Biochemist: The target is Cx9C motif-containing protein 4, a mitochondrial protein from Helotiales, or possibly one domain of it: MLKRQRIQACLGKNSYQESKCQAQIDALYECCNSFYARNGDEAKSVCCPQASLLRLKMKQRAEESSKR

The starting binder is a nanobody: QVQLVESGGGSVQAGGSLRLSCVASGDTFSIFEVGWFRQAPGKEREGVAALIVSDGRTYYADSVKGRFTVSLDNAKNTVYLQMNSLKPEDTALYYCAASVEDSGIYGLESSMDYWGQGTQVTVSA

Predicted starting complex, target first:
Amino acid sequence: MLKRQRIQACLGKNSYQESKCQAQIDALYECCNSFYARNGDEAKSVCCPQASLLRLKMKQRAEESSKR
Amino acid sequence: QVQLVESGGGSVQAGGSLRLSCVASGDTFSIFEVGWFRQAPGKEREGVAALIVSDGRTYYADSVKGRFTVSLDNAKNTVYLQMNSLKPEDTALYYCAASVEDSGIYGLESSMDYWGQGTQVTVSA
Repeated sequence: MLKRQRIQACLGKNSYQESKCQAQIDALYECCNSFYARNGDEAKSVCCPQASLLRLKMKQRAEESSKR
Repeated sequence: QVQLVESGGGSVQAGGSLRLSCVASGDTFSIFEVGWFRQAPGKEREGVAALIVSDGRTYYADSVKGRFTVSLDNAKNTVYLQMNSLKPEDTALYYCAASVEDSGIYGLESSMDYWGQGTQVTVSA
């Protein structure tokens, strides 16, 4: 929950340049991934996207980093 | 499929105002988030504002807070960007974009599924 708020503050400060907030974004997604690994994909957390969307976003971010 | 069309761009003097429109058509009920982005020549595209359709929450880049307002007219499937107190630094090609899923982080260029063609805003000193 607080990680999401910190990310939105970082983005606002940096004109929504994801690269300047990448560590905070990745930390949230890793935390959410661990949540689903412990609790199953059907578990719910107000701080996390659904498990399938989370995996898609993590894959997309990894692919974009590789294209640089 | 969602189509987005921007309009309302133009030239104004510093201190002036413009209102951009982003009209959505197609599968508009699937839209979760609408964002405004801008790109000046030779610069990376940057996020300006975002609106969450379901509850009206808004997010702004710090550089435009207090000057720009994003709003939604659901009846017209239109999102507006009201730009006041314009500065030469606001000169850019402005895009609207839409996401159909809640990624948990808002205003991200990488989360957007559909993009408009862009409308030019030019602010002279």

Where do they meet?

Structural biologist: On target helices and loops. In the nanobody's CDR3, Ile105 lies against target Ile7, Ile25, Leu28 and Tyr29, while Tyr106 and Ser110 form hydrogen bonds. Its framework meets target Gly12, Lys13 and Ser15. Numbering is sequential along each chain, not by an antibody scheme. All structures and outcomes here are computed, not measured.

Biochemist: What does the nanobody change E109R do?

Structural biologist: Glu109 grazes target Glu18. The mutant ranks lower, with no reliable pose. Opposite charges ought to attract, so arginine's bulk may be the trouble.

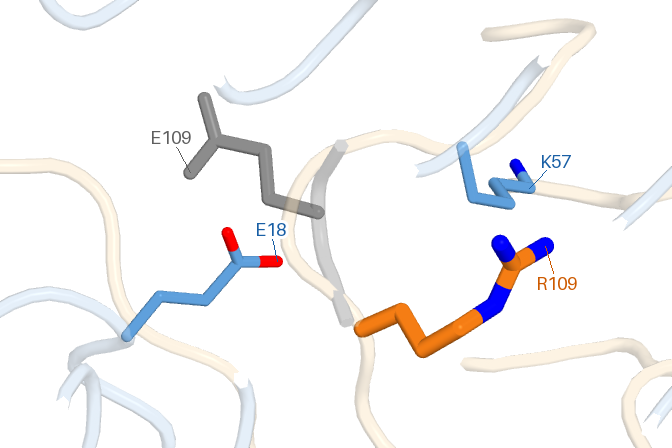
E109R overlaid on the earlier pose near target Glu18 and Lys57, with the old side chain gray, the new one orange and target residues blue. These views use one predicted model apiece and draw its polar contacts as dashes; the description keeps to bonds found in a majority of the models.

Biochemist: And S103R with L108K?

Structural biologist: Ser103 skims target Tyr29, Pro49, Leu53 and Lys57; Leu108 rests on target Leu11 and Glu18. The modelled interface deteriorates, and placement becomes uncertain. Partly burying either positive charge could be costly.

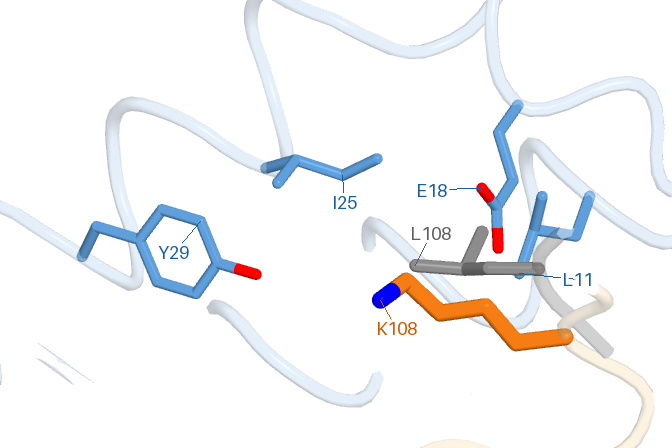
L108K with target Leu11, Glu18, Ile25 and Tyr29.

Biochemist: L108Y with E109A?

Structural biologist: Both original residues touch target Glu18, and the leucine also reaches Leu11. The pair is predicted to destabilize the complex. Without a dependable pose, the cause is unclear.

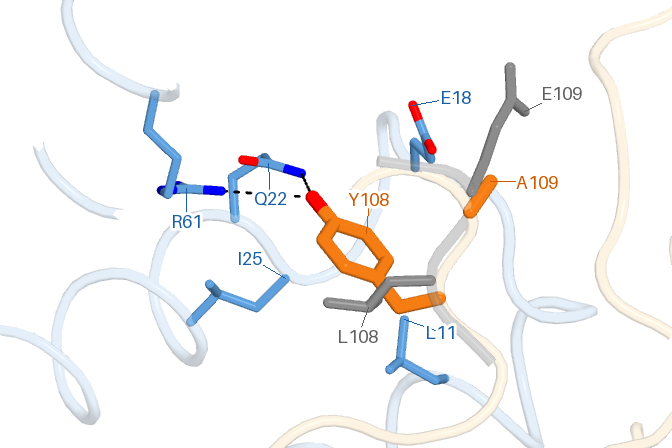
L108Y and E109A with target Leu11, Glu18 and Gln22.

Biochemist: E101D, G107K and S111Q together?

Structural biologist: Glu101 leans on target Leu53, while Gly107 and Ser111 brush target Tyr16 and Lys57, respectively. This mutant ranks lower and has no convincing placement. The three effects cannot be separated.

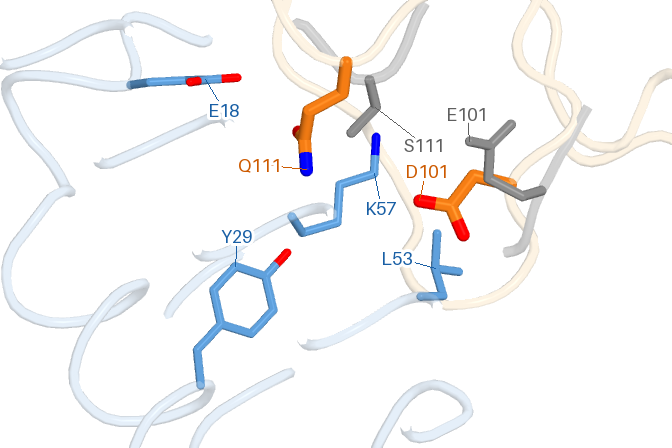
E101D and S111Q overlaid on the earlier pose near target Leu53 and Lys57.

Biochemist: E101W alone?

Structural biologist: That replaces the glutamate against target Leu53. The modelled interface deteriorates, leaving the pose unsettled. A hydrophobic side chain should suit leucine, but tryptophan may be too large.

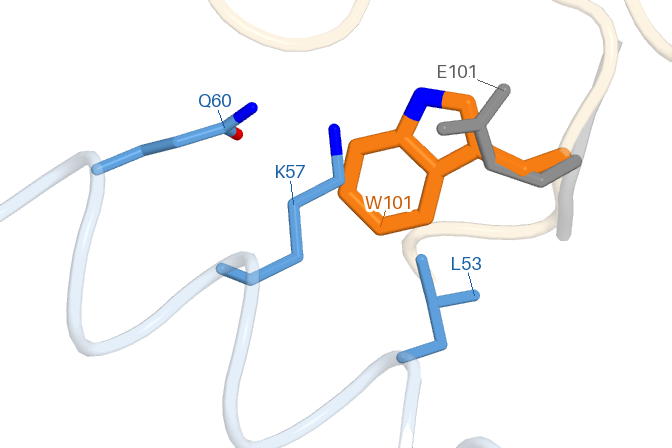
E101W overlaid on the earlier pose near target Leu53, Lys57 and Gln60.

Biochemist: Y59V, G104Y and I105Q?

Structural biologist: Tyr59 in CDR2 contacts target Gln8, Gly104's backbone hydrogen-bonds to target Arg4, and Ile105 fills the hydrophobic patch around target Ile25. The mutant ranks lower, with no trustworthy pose. Polar glutamine on that patch is one suspect.

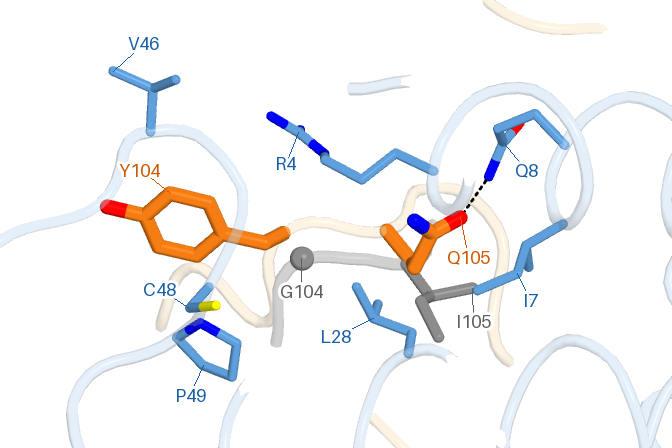
I105Q and G104Y with target Arg4, Ile7 and Leu28.

Biochemist: G104M with L108Y and E109A?

Structural biologist: The incumbent is still the starting design, where Gly104 bonds to target Arg4, Leu108 meets target Leu11 and Glu18, and Glu109 grazes Glu18. These changes are predicted to stabilize the complex, and this becomes the incumbent.

Met104 covers target Arg4, Cys47, Cys48 and Pro49. Tyr108 keeps leucine's contacts, adds target Ile25 and hydrogen-bonds to Gln22, while Ala109 nestles against Glu18. Framework Glu44 picks up target residues 17 to 19, though Ile105 loses target Leu28. The same mutant without methionine ranked lower, so Met104 makes the difference here, probably by covering nonpolar surface that glycine cannot reach.

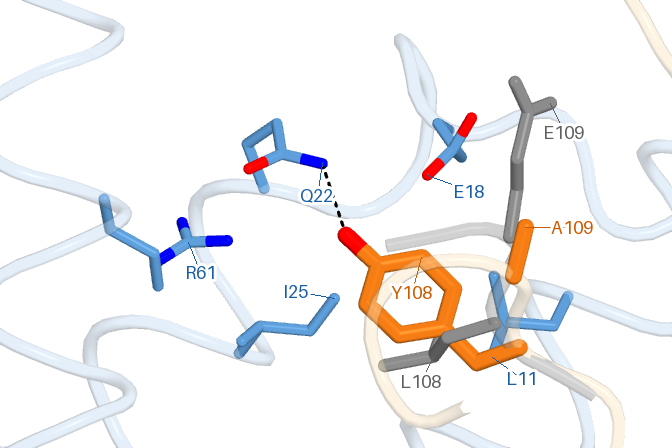
L108Y and E109A with target Glu18, Gln22 and Ile25.

Biochemist: F32Y with M104G?

Structural biologist: Phe32 in CDR1 has no persistent target contact; Met104 covers target Arg4 and Cys47 through Pro49. The modelled interface deteriorates sharply, and the pose is no longer reliable. Losing methionine's packing is the likelier cause, though F32Y may contribute.

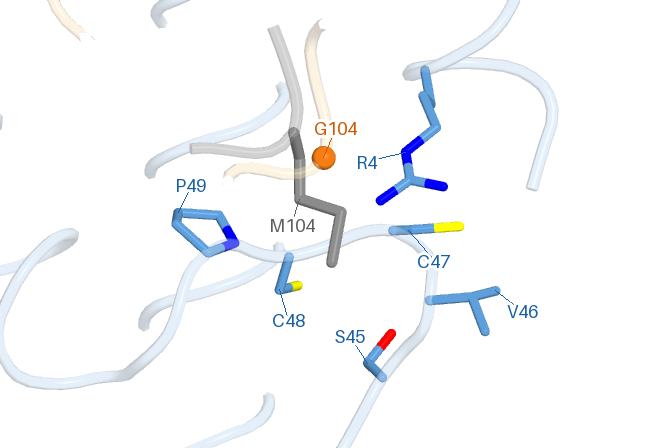
M104G with target Arg4, Cys47, Cys48 and Pro49.

Biochemist: S111D?

Structural biologist: Ser111 only brushes target Lys57. The mutant ranks far higher and takes over as incumbent. Asp111 forms a salt bridge with that lysine, which probably drives the gain. Ser103 also acquires a backbone hydrogen bond to target Tyr29, while Ser110 loses one to Lys57.

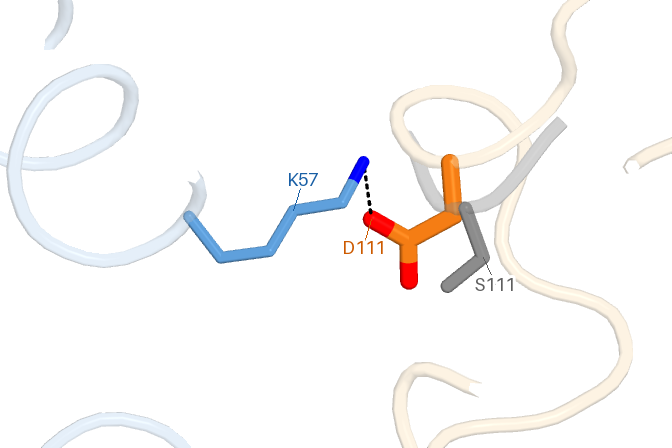
S111D with target Lys57.

Biochemist: And next door, S110D?

Structural biologist: Ser110 hydrogen-bonds to target Glu18 through both backbone and side chain. The change is predicted to destabilize the complex. Asp110 makes only glancing contact with target Glu18 and Lys57, presumably because it replaces a hydrogen-bond donor with a charge that repels the glutamate.

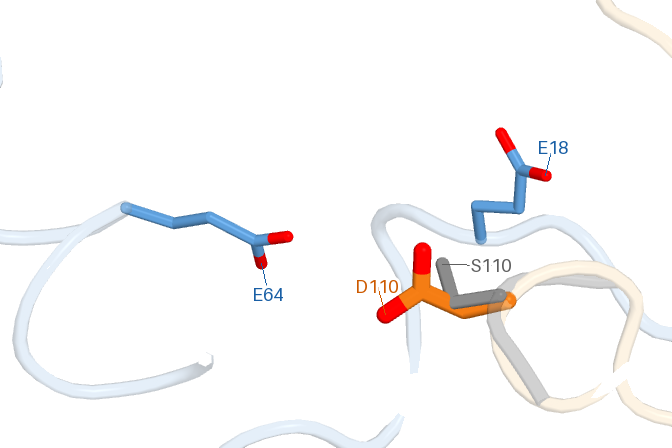
S110D with target Glu18 and Glu64.

Biochemist: E101F with S103T?

Structural biologist: Glu101 rests on target Leu53, and Ser103's backbone bonds to target Tyr29. The modelled interface improves, giving a new incumbent. Phe101 offers Leu53 a nonpolar ring smaller than tryptophan's, while Thr103 keeps the bond and adds packing against target Lys57. Either or both could be responsible.

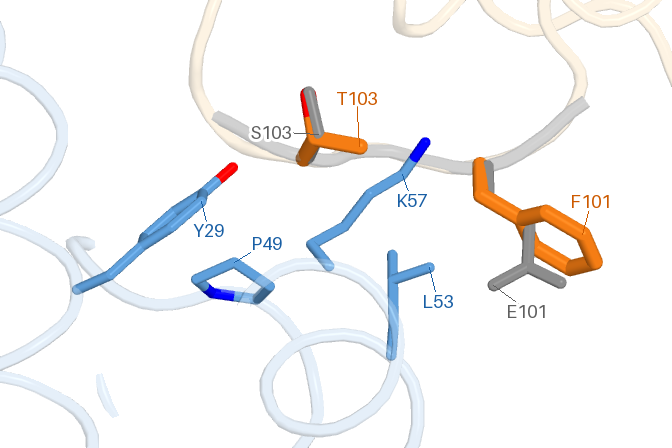
S103T and E101F with target Tyr29, Leu53 and Lys57.

Biochemist: S99A?

Structural biologist: Ser99 has no lasting contact with the target. The mutant ranks about level, so the incumbent stays. Alanine makes none either, which likely explains the indifference.

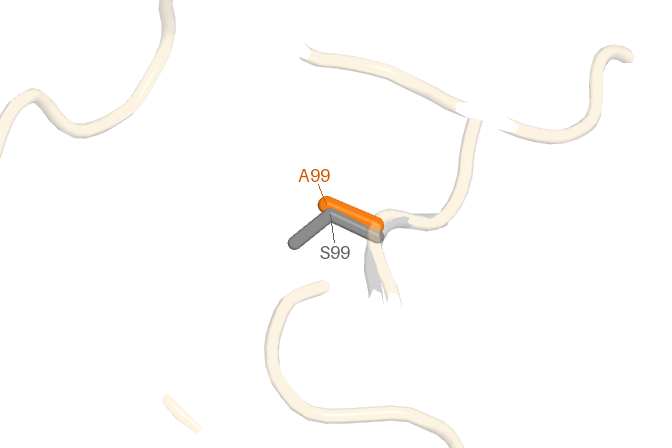
S99A, with no target residue close enough to draw.

Biochemist: I105P?

Structural biologist: Ile105 sits against target Ile7, Ile25 and Tyr29. Proline is predicted to destabilize the complex severely, and no clear pose emerges. It probably covers less of the patch and constrains the loop's backbone.

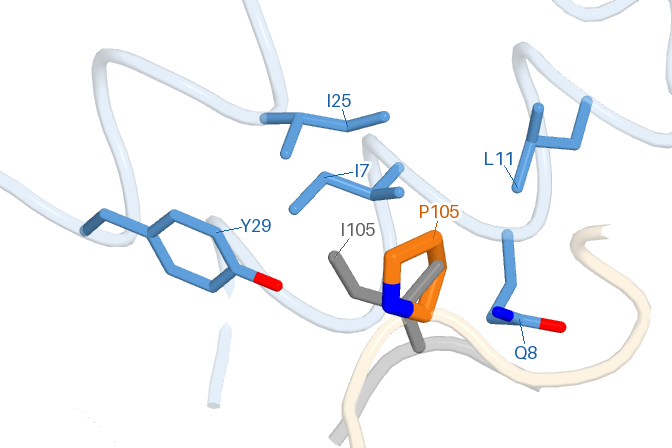
I105P with target Ile7, Ile25 and Tyr29.

Biochemist: T103W?

Structural biologist: Thr103 has its backbone bond to target Tyr29 and its contact with Lys57. The mutant ranks far lower, with uncertain placement. Space seems limited here, which would also fit the earlier mutant carrying arginine.

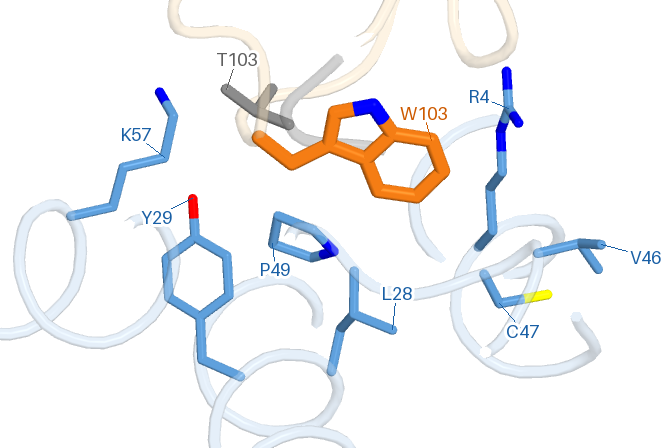
T103W with target Tyr29, Pro49 and Lys57.

Biochemist: A109R?

Structural biologist: Ala109 lies against target Glu18. The modelled interface deteriorates greatly and lacks a dependable pose. Arginine has now fared poorly in place of both glutamate and alanine, suggesting that its bulk or positive charge does not fit.

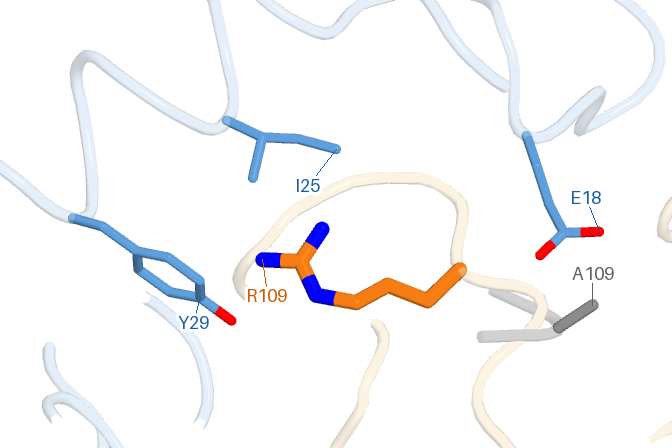
A109R overlaid on the earlier pose near target Glu18, Ile25 and Tyr29.

Biochemist: G107S, Y108F and D111Y?

Structural biologist: Gly107 skims target Tyr16; Tyr108 contacts target Leu11, Glu18 and Ile25 and bonds to Gln22; Asp111 pairs with target Lys57. This ranks far lower, without a credible pose. Removing both the tyrosine hydroxyl and the salt bridge is a plausible cause, though no change is isolated.

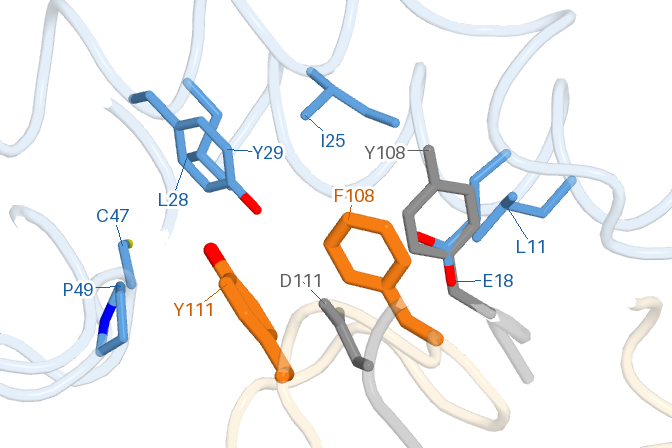
Y108F and D111Y with target Leu11, Glu18, Ile25 and Tyr29.

Biochemist: R57S with M112F?

Structural biologist: The nanobody's own Arg57, in CDR2, sits near the like charge of target Arg4; Met112 has no stable target contact. The ranking hardly moves, and the incumbent remains. Neither new residue engages the target steadily. Tyr108 gains a hydrogen bond to target Arg61, while Tyr106 loses packing against target Gln8. The repulsion may have cost little.

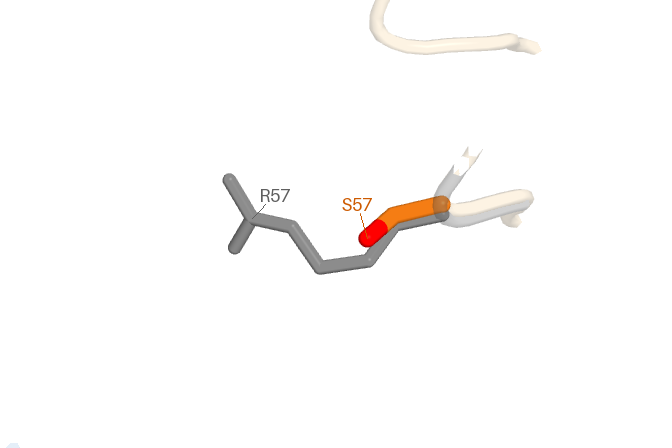
R57S, with no target residue near enough to show.

Biochemist: G107F?

Structural biologist: The glycine just grazes target Tyr16. This mutant ranks lower. Phe107 does pack against that tyrosine, and framework Glu44 and Gly47 gain bonds to target Lys20 and Tyr16, respectively. But framework Asp62 loses its hold on target Gly12 and Lys13. The ring may shift the nanobody, costing more than it adds.

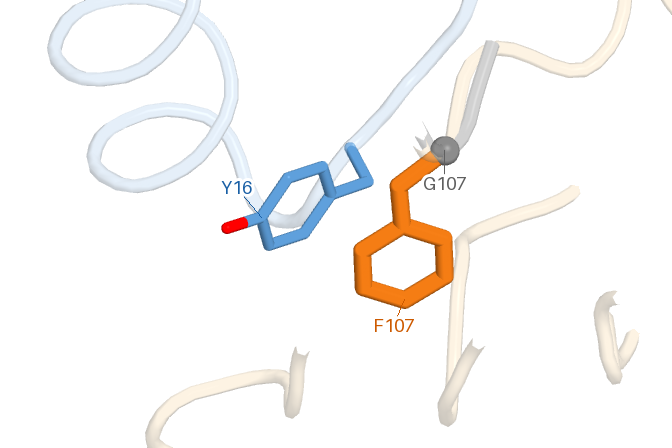
G107F with target Tyr16.

Biochemist: F101L, I105F and Y106E?

Structural biologist: Phe101 contacts target Leu53, and Ile105 contacts target Ile7, Ile25 and Tyr29. Tyr106 lies along target Arg4 and Gln8, its backbone bonded to the latter. The trio is predicted to destabilize the complex strongly, leaving the pose undefined. Disturbing neighboring anchors could explain it, but individual effects are unresolved.

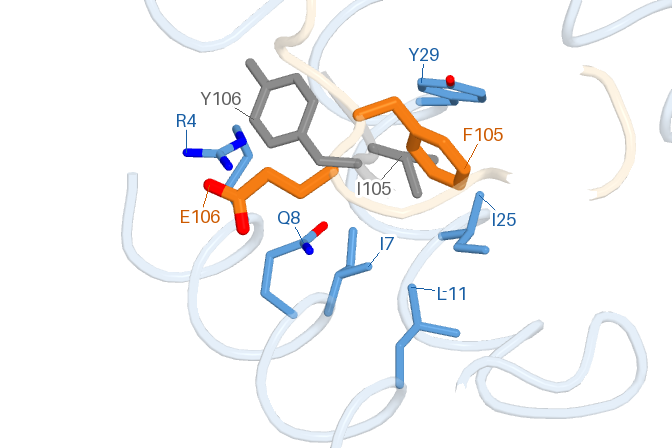
Y106E and I105F overlaid on the earlier pose near target Arg4, Ile7, Gln8 and Ile25.

Biochemist: Which design comes out best overall?

Structural biologist: The incumbent, carrying E101F, S103T, G104M, L108Y, E109A and S111D. It ranks far higher than the start, with a confidently predicted interface. Its sequence is: QVQLVESGGGSVQAGGSLRLSCVASGDTFSIFEVGWFRQAPGKEREGVAALIVSDGRTYYADSVKGRFTVSLDNAKNTVYLQMNSLKPEDTALYYCAASVFDTMIYGYASDMDYWGQGTQVTVSA

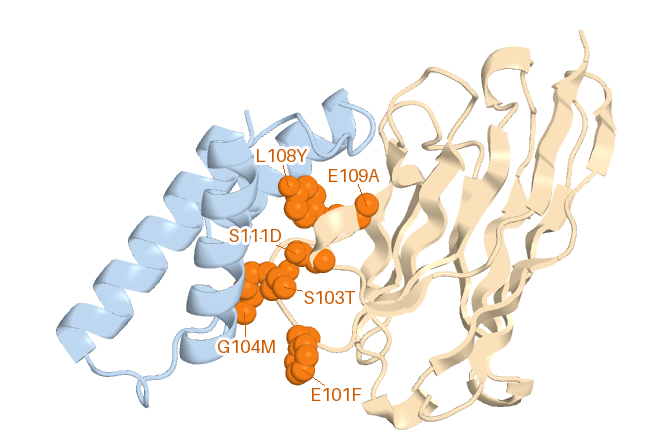
The final complex, with the target pale blue, the binder pale orange and side chains that differ from the start as orange spheres.

Biochemist: So what does this target want from a binder?

Structural biologist: The predictions favor a hydrophobic CDR3 center: Ile105 against target Ile7, Ile25 and Tyr29, and Met104 over target Cys47 through Pro49. Around it they favor an acid at 111 for target Lys57 and a hydrogen-bond donor at 110 for target Glu18.

The best model also has Tyr106 along target Arg4 and Gln8, and Tyr108 reaching target Gln22. Phe101 meets target Leu53, with compact residues at 103 and 109, although these gains came only in combinations. Framework contacts along target Gly12 through Ser19 look worth preserving.

The predictions argue against tryptophan at 101 or 103, proline at 105, phenylalanine at 107, arginine at 109 and aspartate at 110.